Design review of a minibinder against a KTSC domain-containing protein

The target was a KTSC domain-containing protein from Weeksellaceae.

Target sequence: MLNAQEIKLNDFKLIAYDIEAKNVSILSYSTLDKNGKLNVYLKRHKDTVFYSYQLTNEEVEKVNQLSFGKLQDFVVRKKLDKSTYYAGNRNYINFKVKNNNEKLCFIPPFMSSSFNDIIDLLKEKVYKQDDSARISEFEINFDQIKNDIQKQNEIDNYLPEKSLPPIRK

Starting binder sequence: SKLIRQFKRIEIELSDAPEVTDEDYELIERVLEAMVEISRQNPLVNAVVFLDEKNKKIIIDLDYLIWPEDLKNQ

Predicted structure:
Amino acid sequence: MLNAQEIKLNDFKLIAYDIEAKNVSILSYSTLDKNGKLNVYLKRHKDTVFYSYQLTNEEVEKVNQLSFGKLQDFVVRKKLDKSTYYAGNRNYINFKVKNNNEKLCFIPPFMSSSFNDIIDLLKEKVYKQDDSARISEFEINFDQIKNDIQKQNEIDNYLPEKSLPPIRK
Amino acid sequence: SKLIRQFKRIEIELSDAPEVTDEDYELIERVLEAMVEISRQNPLVNAVVFLDEKNKKIIIDLDYLIWPEDLKNQ
């Protein structure tokens, strides 16, 4: 019998993406249901794969900490230091808590450690690639998600570009 | 099995010149391009690259998740 600790976040999505000249490429797509079931789409070099993982009660409790405040409260900086560049991918998170729809485009260097600990828990499962957790594909509305990310990316406009090095001469 | 978080700092020496040269800028450009490509292939890797002009170094701070099995190869 499962101990039914409930996820307090509705319509939860966590997406890793890349963006070049407004073109969004989805690298991973995760949803989390009320029972703590994490469904994962992962884009690999030559194929795409789908996984499903069941979160433990402890893991559900940790993820629910995202509901303790607004997503913006976890943002601790909006600028890199001089001569500093970020080479990683961007992330999009979206969920509803009561009547509030929370959305954020983020990179780990800008987020609090408590937020990053929660995201790392989920990312560990996304990239685990456990063959025993493999499932058949599920529907993803890629056009809608890319559009949502494009819009939110213009709101969270402080994220560093994957820019080339400093100007010469 | 569970992924382990690792933090690693890599330092790359610039030229001996007193100022940052065109060759130094080419090096940091190449480093940044390489880190961008690595991050596209492996979203578990987060990299921050900075030019330390005072100490004439390129600093790469890596924050990544790795399988315990892969640590045996380090």
């Amino acid at each position: 019998m499962l101990n039914a600790q409930e996820i307090k976040l509705n319509d939860f999505k966590l997406i890793a993406y890349d963006i070049e000249a407004k073109n969004v490429s989805i690298l991973s797509y995760s949803t989390l249901d009320k029972n703590g079931k994490l469904n994962v789409y992962l884009k690999r070099h030559k194929d795409t794969v789908f996984y499903s993982y069941q979160l433990t009660n402890e893991e559900v409790e940790k993820v629910n900490q995202l509901s303790f405040g607004k997503l913006q409260d976890f943002v601790v900086r909006k600028k890199l230091d001089k001569s500093t560049y970020y080479a990683g991918n961007r992330n999009y998170i979206n969920f509803k808590v009561k009547n509030n729809n929370e959305k954020l485009c983020f990179i780990p260097p800008f987020m609090s450690s408590s937020f990053n600990d929660i995201i790392d828990l989920l990312k560990e499962k996304v990239y685990k690639q456990d063959d025993s957790a493999r499932i058949s594909e599920f529907e993803i509305n890629f056009d809608q998600i890319k559009n949502d990310i494009q819009k939110q990316n213009e709101i969270d406009n402080y994220l560093p570009e994957k820019s080339l090095p400093p100007i010469r001469k | 099995s569970k992924l382990i978080r690792q933090f690693k700092r890599i330092e790359i020496e610039l030229s001996d010149a007193p100022e940052v040269t065109d060759e130094d800028y080419e090096l940091i450009e190449r480093v940044l391009e390489a880190m961008v490509e690595i991050s596209r292939q492996n979203p578990l890797v987060n990299a921050v690259v900075f030019l330390d002009e005072k100490n004439k170094k390129i600093i790469i701070d890596l924050d990544y998740l790795i399988w315990p099995e892969d640590l045996k190869n380090q």

All structures and binding effects described here were computed, and none was measured.

The first variant, I28Y+P43A, was predicted to be a worse binder than the start. In the starting binder, I28 on the first helix grazed target Y85, and P43 in a loop rested against target Y127. The variant could not be placed reliably on the target. Tyrosine may have been awkward to accommodate, or alanine may have given up useful packing and loop stiffness.

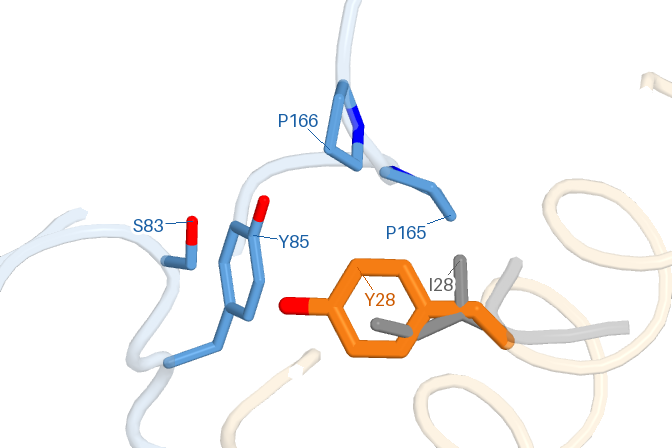
I28Y is overlaid on the earlier pose near target Y85 and P165, with the old side chain gray, the new one orange and target residues blue. Here and below, any dashes link polar atoms that lie close in one sampled model; a bond that most other predictions lack is treated as absent in the text.

In summary, E29Y+V48W was a predicted setback. Binder E29, on the helix, had formed a salt bridge with target R168, while V48, on the second strand, lightly touched target T84, Y85, Y86 and P109. No dependable pose emerged, so crowding by the bulky tryptophan remained only a possible explanation.

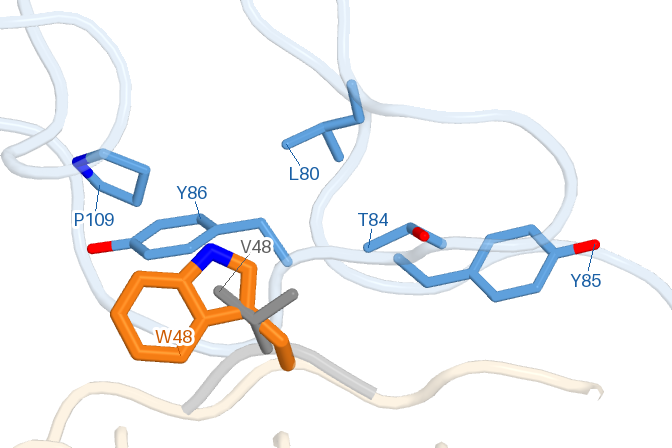
V48W is shown with target L80, T84, Y86 and P109.

Predicted affinity for the R40N+A47R variant fell steeply. Binder R40, on the helix, had made salt bridges with target D18 and E20, which neutral asparagine could not reproduce. Binder A47, on the second strand, had paired backbone to backbone with target A87, where a long arginine may not have fitted. This variant also lacked a trustworthy pose, and the start remained the working design.

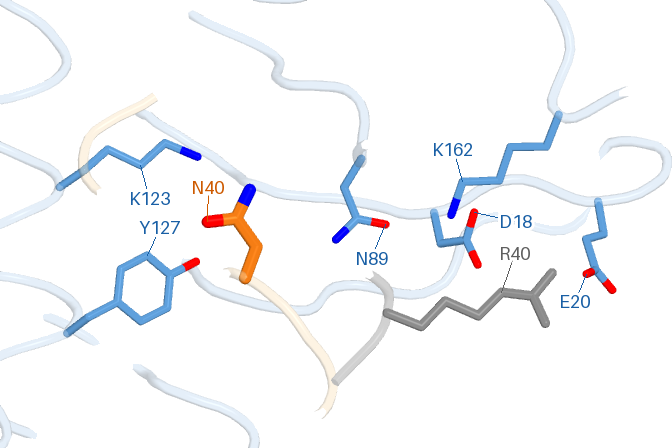
R40N is overlaid on the earlier pose near target D18, E20 and K162.

The computed verdict on E29R+L32Y was improved binding. On the binder helix, Y32 kept leucine's contacts with target Y85 and L164, reached Y86 and A87, and hydrogen-bonded to the Y86 backbone. Binder R29 exchanged the salt bridge to target R168 for contact with L164 and a hydrogen bond to the P165 backbone. Both new side chains combined a packing surface with a hydrogen-bond donor, so either could have helped. This became the working design.

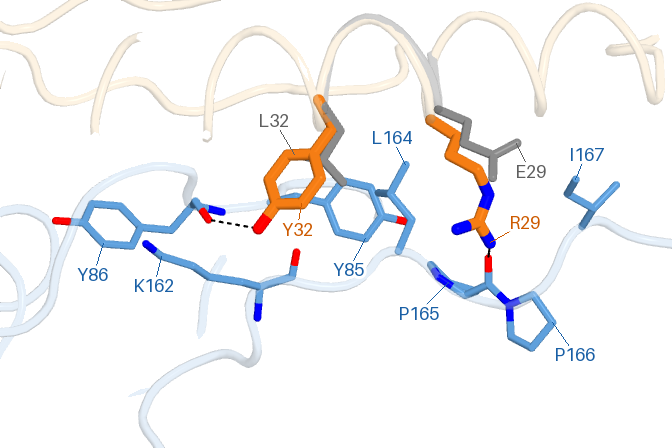
L32Y and E29R are shown with target Y85, Y86, L164 and P165.

The expected effect of R40K+V48G on affinity was strongly detrimental. Binder R40 had by now only brushed target N89, and K40 gained a salt bridge with target D18. Glycine at binder position 48, however, gave up valine's packing against target T84, and binder L51 lost its backbone hydrogen bond to target S83. Flexible glycine plausibly loosened the paired strand. Neither replacement was kept.

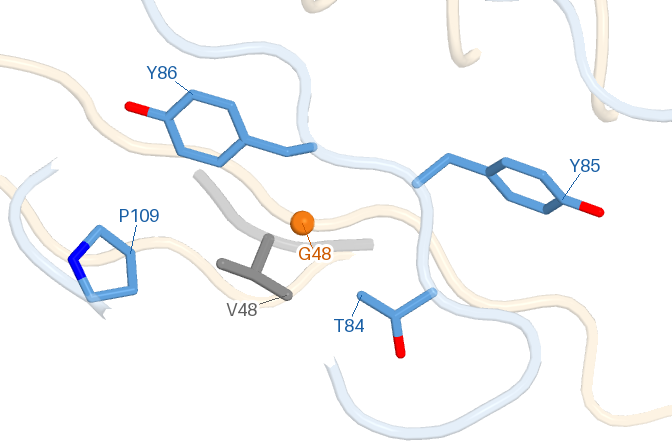
V48G is shown with target T84, Y85, Y86 and P109.

The I28H+F50S variant of the binder gained predicted affinity. Where binder I28 had scarcely reached target Y85, the histidine ring lay against both Y85 and P165. On the second strand, F50 had contacted target S83, and the smaller serine met T84 instead. A compact ring at 28 may have fitted well, though its effect could not be separated from the serine's. Both replacements entered the working design.

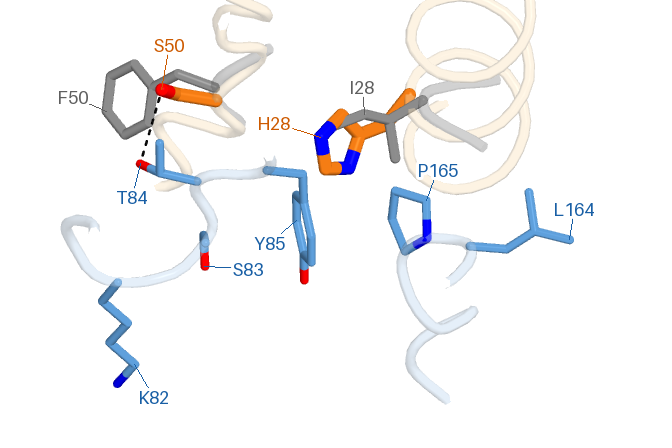
I28H and F50S are shown with target S83, T84, Y85 and P165.

S1N+R29L was predicted to be a neutral change. The binder's first residue only skimmed target E124, whether serine or asparagine. L29 retained arginine's contacts with target L164 and I167 but not P165, suggesting that this nonpolar patch did not require a positive charge. The working design stayed as it was.

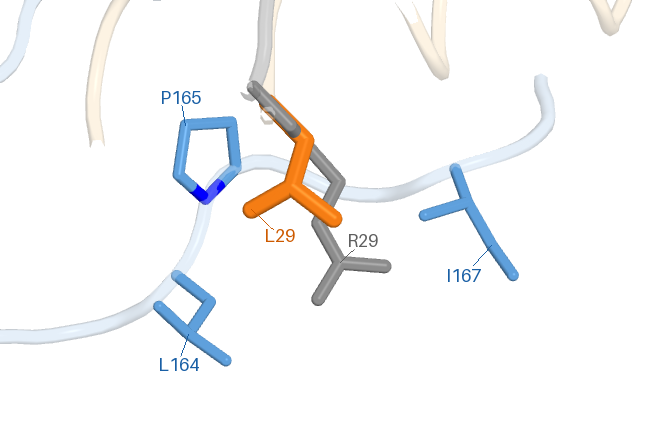
R29L is shown with target L164, P165 and I167.

Y25Q+V48L amounted to a large predicted improvement. Binder V48 had leaned on target T84 alone, whereas leucine also reached L80 and Y86. On the helix, Q25 gave up tyrosine's contacts with target I167 and R168 and made no lasting ones of its own. Binder S39 gained a hydrogen bond to the target G88 backbone, and binder W67 traded target E124 for Y127. Fuller hydrophobic packing by leucine seemed the likelier cause, although neither replacement was tested alone. Both were carried forward.

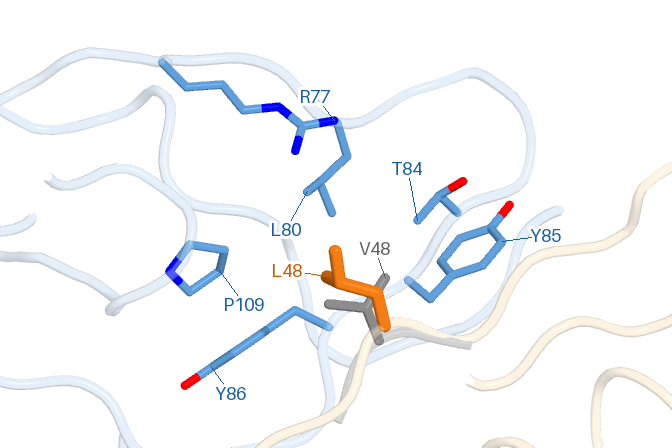
V48L is shown with target L80, T84, Y86 and P109.

Predicted affinity for the H28F+R29Q variant stayed about the same. Binder F28 kept the contact with target Y85 and added P165. Binder Q29 touched target I167 in place of arginine's L164 contact and its hydrogen bond to the P165 backbone. The changes may have offset each other, or both positions may simply have been tolerant. Neither was adopted.

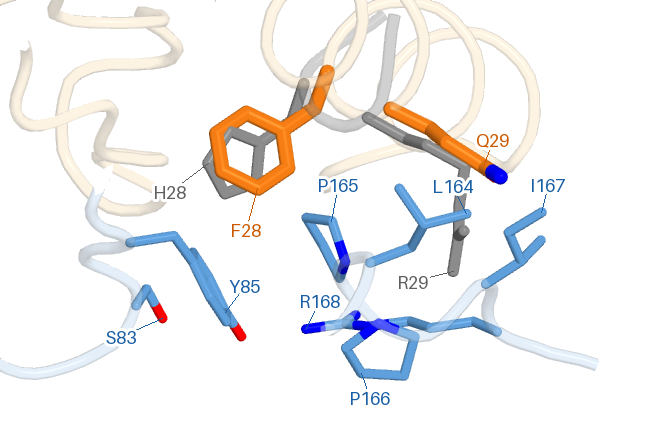
R29Q and H28F are shown with target Y85, L164, P165 and I167.

The modelled verdict on R5L+L44M was reduced binding. R5, on the binder's first strand, had formed a salt bridge with target D120, which leucine hardly touched. In the binder loop, M44 sat against target Y127 as leucine had. Binder N46 also lost its hydrogen bond to target Y86, and binder W67 its contact with target Y127. The missing charge pair was a plausible cause, and the variant was set aside.

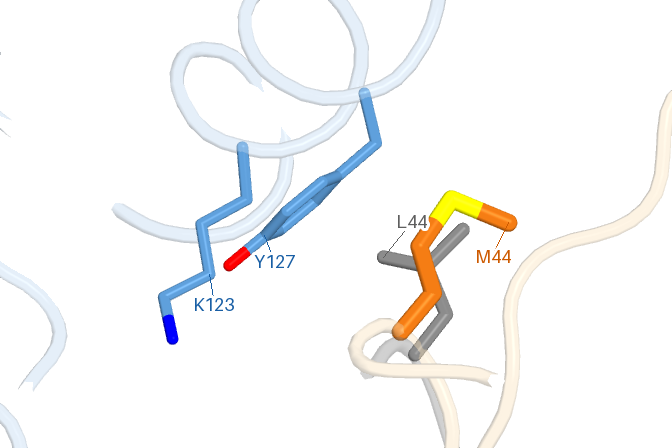
L44M is shown with target K123 and Y127.

The predicted effect of L48K+L51K on affinity was severely detrimental. Binder K48 still met target T84 and Y86 but no longer L80, while K51 preserved the backbone pairing with target S83. Binder R29 and S39 lost their hydrogen bonds to the target backbone. Placing a charge in leucine's largely nonpolar site was probably costly, though K51 may also have contributed. The working design kept both leucines.

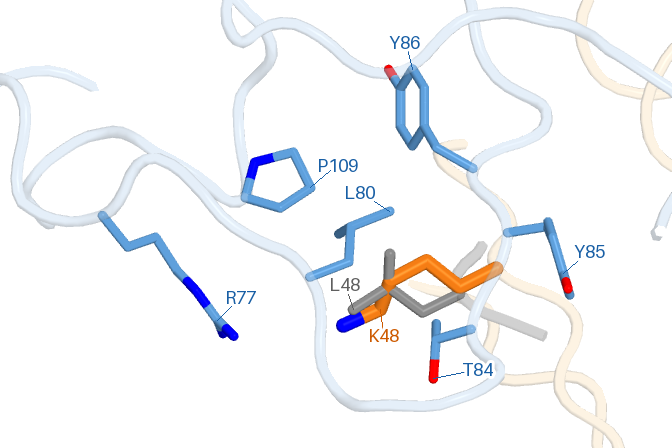
L48K is shown with target R77, L80, T84 and Y86.

The L48Y+L65N variant lost a great deal of predicted affinity. Binder Y48 lay against target Y86 and P109, leaving L80 and T84, which suggested that the rigid ring could not sit where leucine had. On the third strand, N65 retained little of leucine's contact with target D120. New contacts elsewhere, including a salt bridge from binder R40 to target D18, did not compensate, and the variant was dropped.

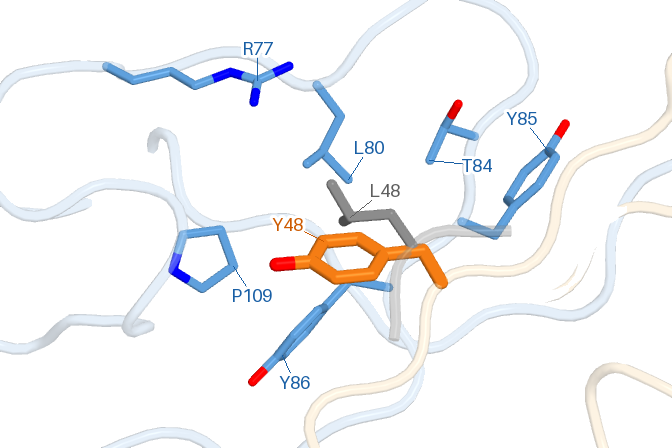
L48Y is shown with target L80, T84, Y86 and P109.

N46S+S50E was modelled as roughly neutral. On the binder's second strand, N46 had hydrogen-bonded to target Y86 and S50 to target T84. The replacements lost those bonds but stayed in contact with the same residues, so the bonds apparently added little, perhaps because water could satisfy the same groups. The working design was unchanged.

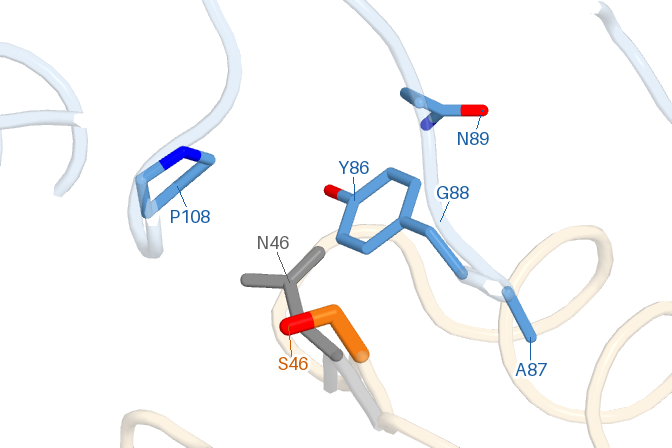
N46S is shown with target Y86, A87 and P108.

R29E+L44G came out as a major predicted setback. Binder E29 regained its salt bridge with target R168 at the expense of the L164 and P165 contacts, and binder Y32 also lost touch with target L164. In the loop, G44 left target Y127 with almost none of leucine's packing. Either a poorly suited acid or a bare, flexible loop position could have explained the result. Neither was retained.

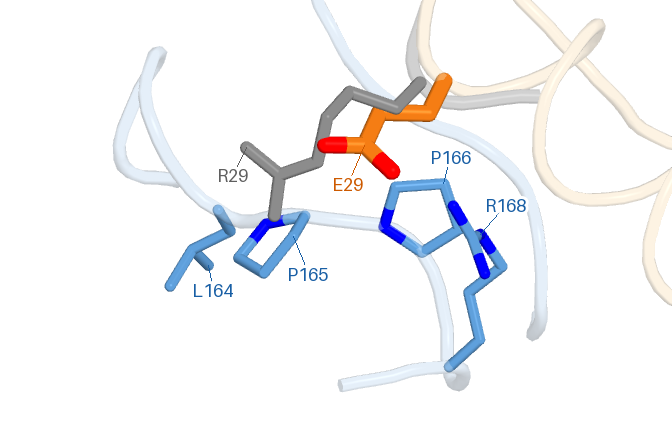
R29E is shown with target L164, P165 and R168.

Predicted affinity for the R5Y+E26W variant dropped sharply. Tyrosine could not supply the salt bridge from binder R5 to target D120, while E26, on the binder helix, had held no lasting target contact. With no reliable pose the cause was uncertain, but the result agreed with the earlier loss when R5 was replaced. The variant was rejected.

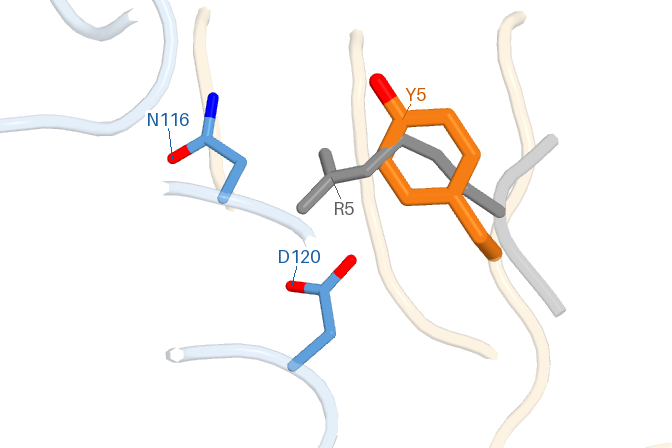
R5Y is overlaid on the earlier pose near target N116 and D120.

The L3R+E26Y variant roughly kept its predicted affinity. Near the binder's N-terminus, R3 preserved leucine's packing and backbone hydrogen bond with target E124 and added a salt bridge to it, while binder Y26 reached target I167. Meanwhile binder N46 lost its hydrogen bond to target Y86, and binder W67 left target Y127 and K128, possibly cancelling the gains. These replacements were not carried forward.

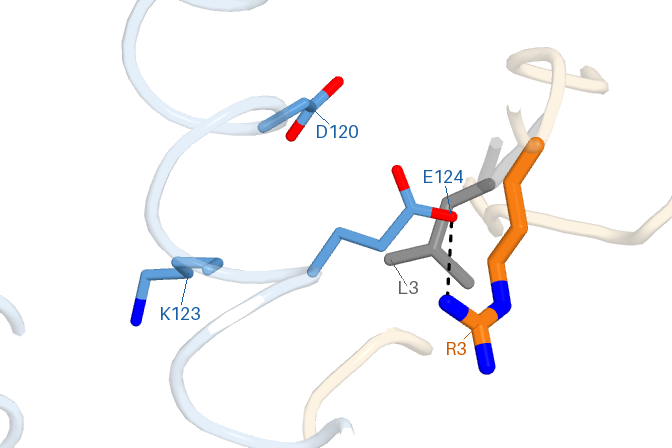
L3R is shown with target D120, K123 and E124.

The best design overall was Y25Q+I28H+E29R+L32Y+V48L+F50S. It was predicted to bind far better than the start, and its interface was modelled with confidence.

Final binder sequence: SKLIRQFKRIEIELSDAPEVTDEDQELHRRVYEAMVEISRQNPLVNALVSLDEKNKKIIIDLDYLIWPEDLKNQ

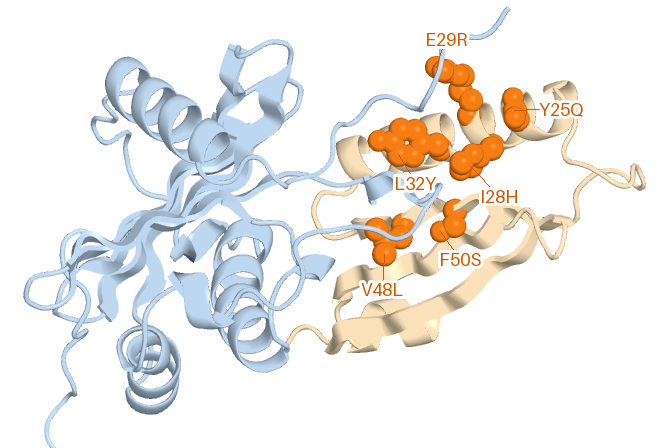
The final complex is shown with the target pale blue, the binder pale orange and the side chains that differ from the start as orange spheres.

The predictions favored a binder whose second strand paired through the backbones of A47, V49 and L51 with target A87, Y85 and S83. Because replacements always came in pairs, the preferences at single positions remained inferences. The clearest was for a medium-sized aliphatic side chain at binder position 48, where leucine reached target L80, T84 and Y86. Valine reached less, and variants carrying glycine, lysine, tyrosine or tryptophan there all lost predicted affinity.

On the binder helix, the predictions favored tyrosine at 32 against target Y85 to A87 and L164, and histidine or phenylalanine at 28 against target Y85. Arginine, leucine or glutamine served at 29, beside target L164 to I167. Elsewhere they favored binder R5 opposite target D120, and nonpolar residues such as binder P43 and L44 against target Y127. Binder positions 1, 3, 46 and 50 tolerated the replacements tried. The predictions argued against uncharged residues at 5 and, less certainly, against glutamate at 29, glycine at 44 and arginine at 47. An added salt bridge was not in itself a sign of better predicted binding.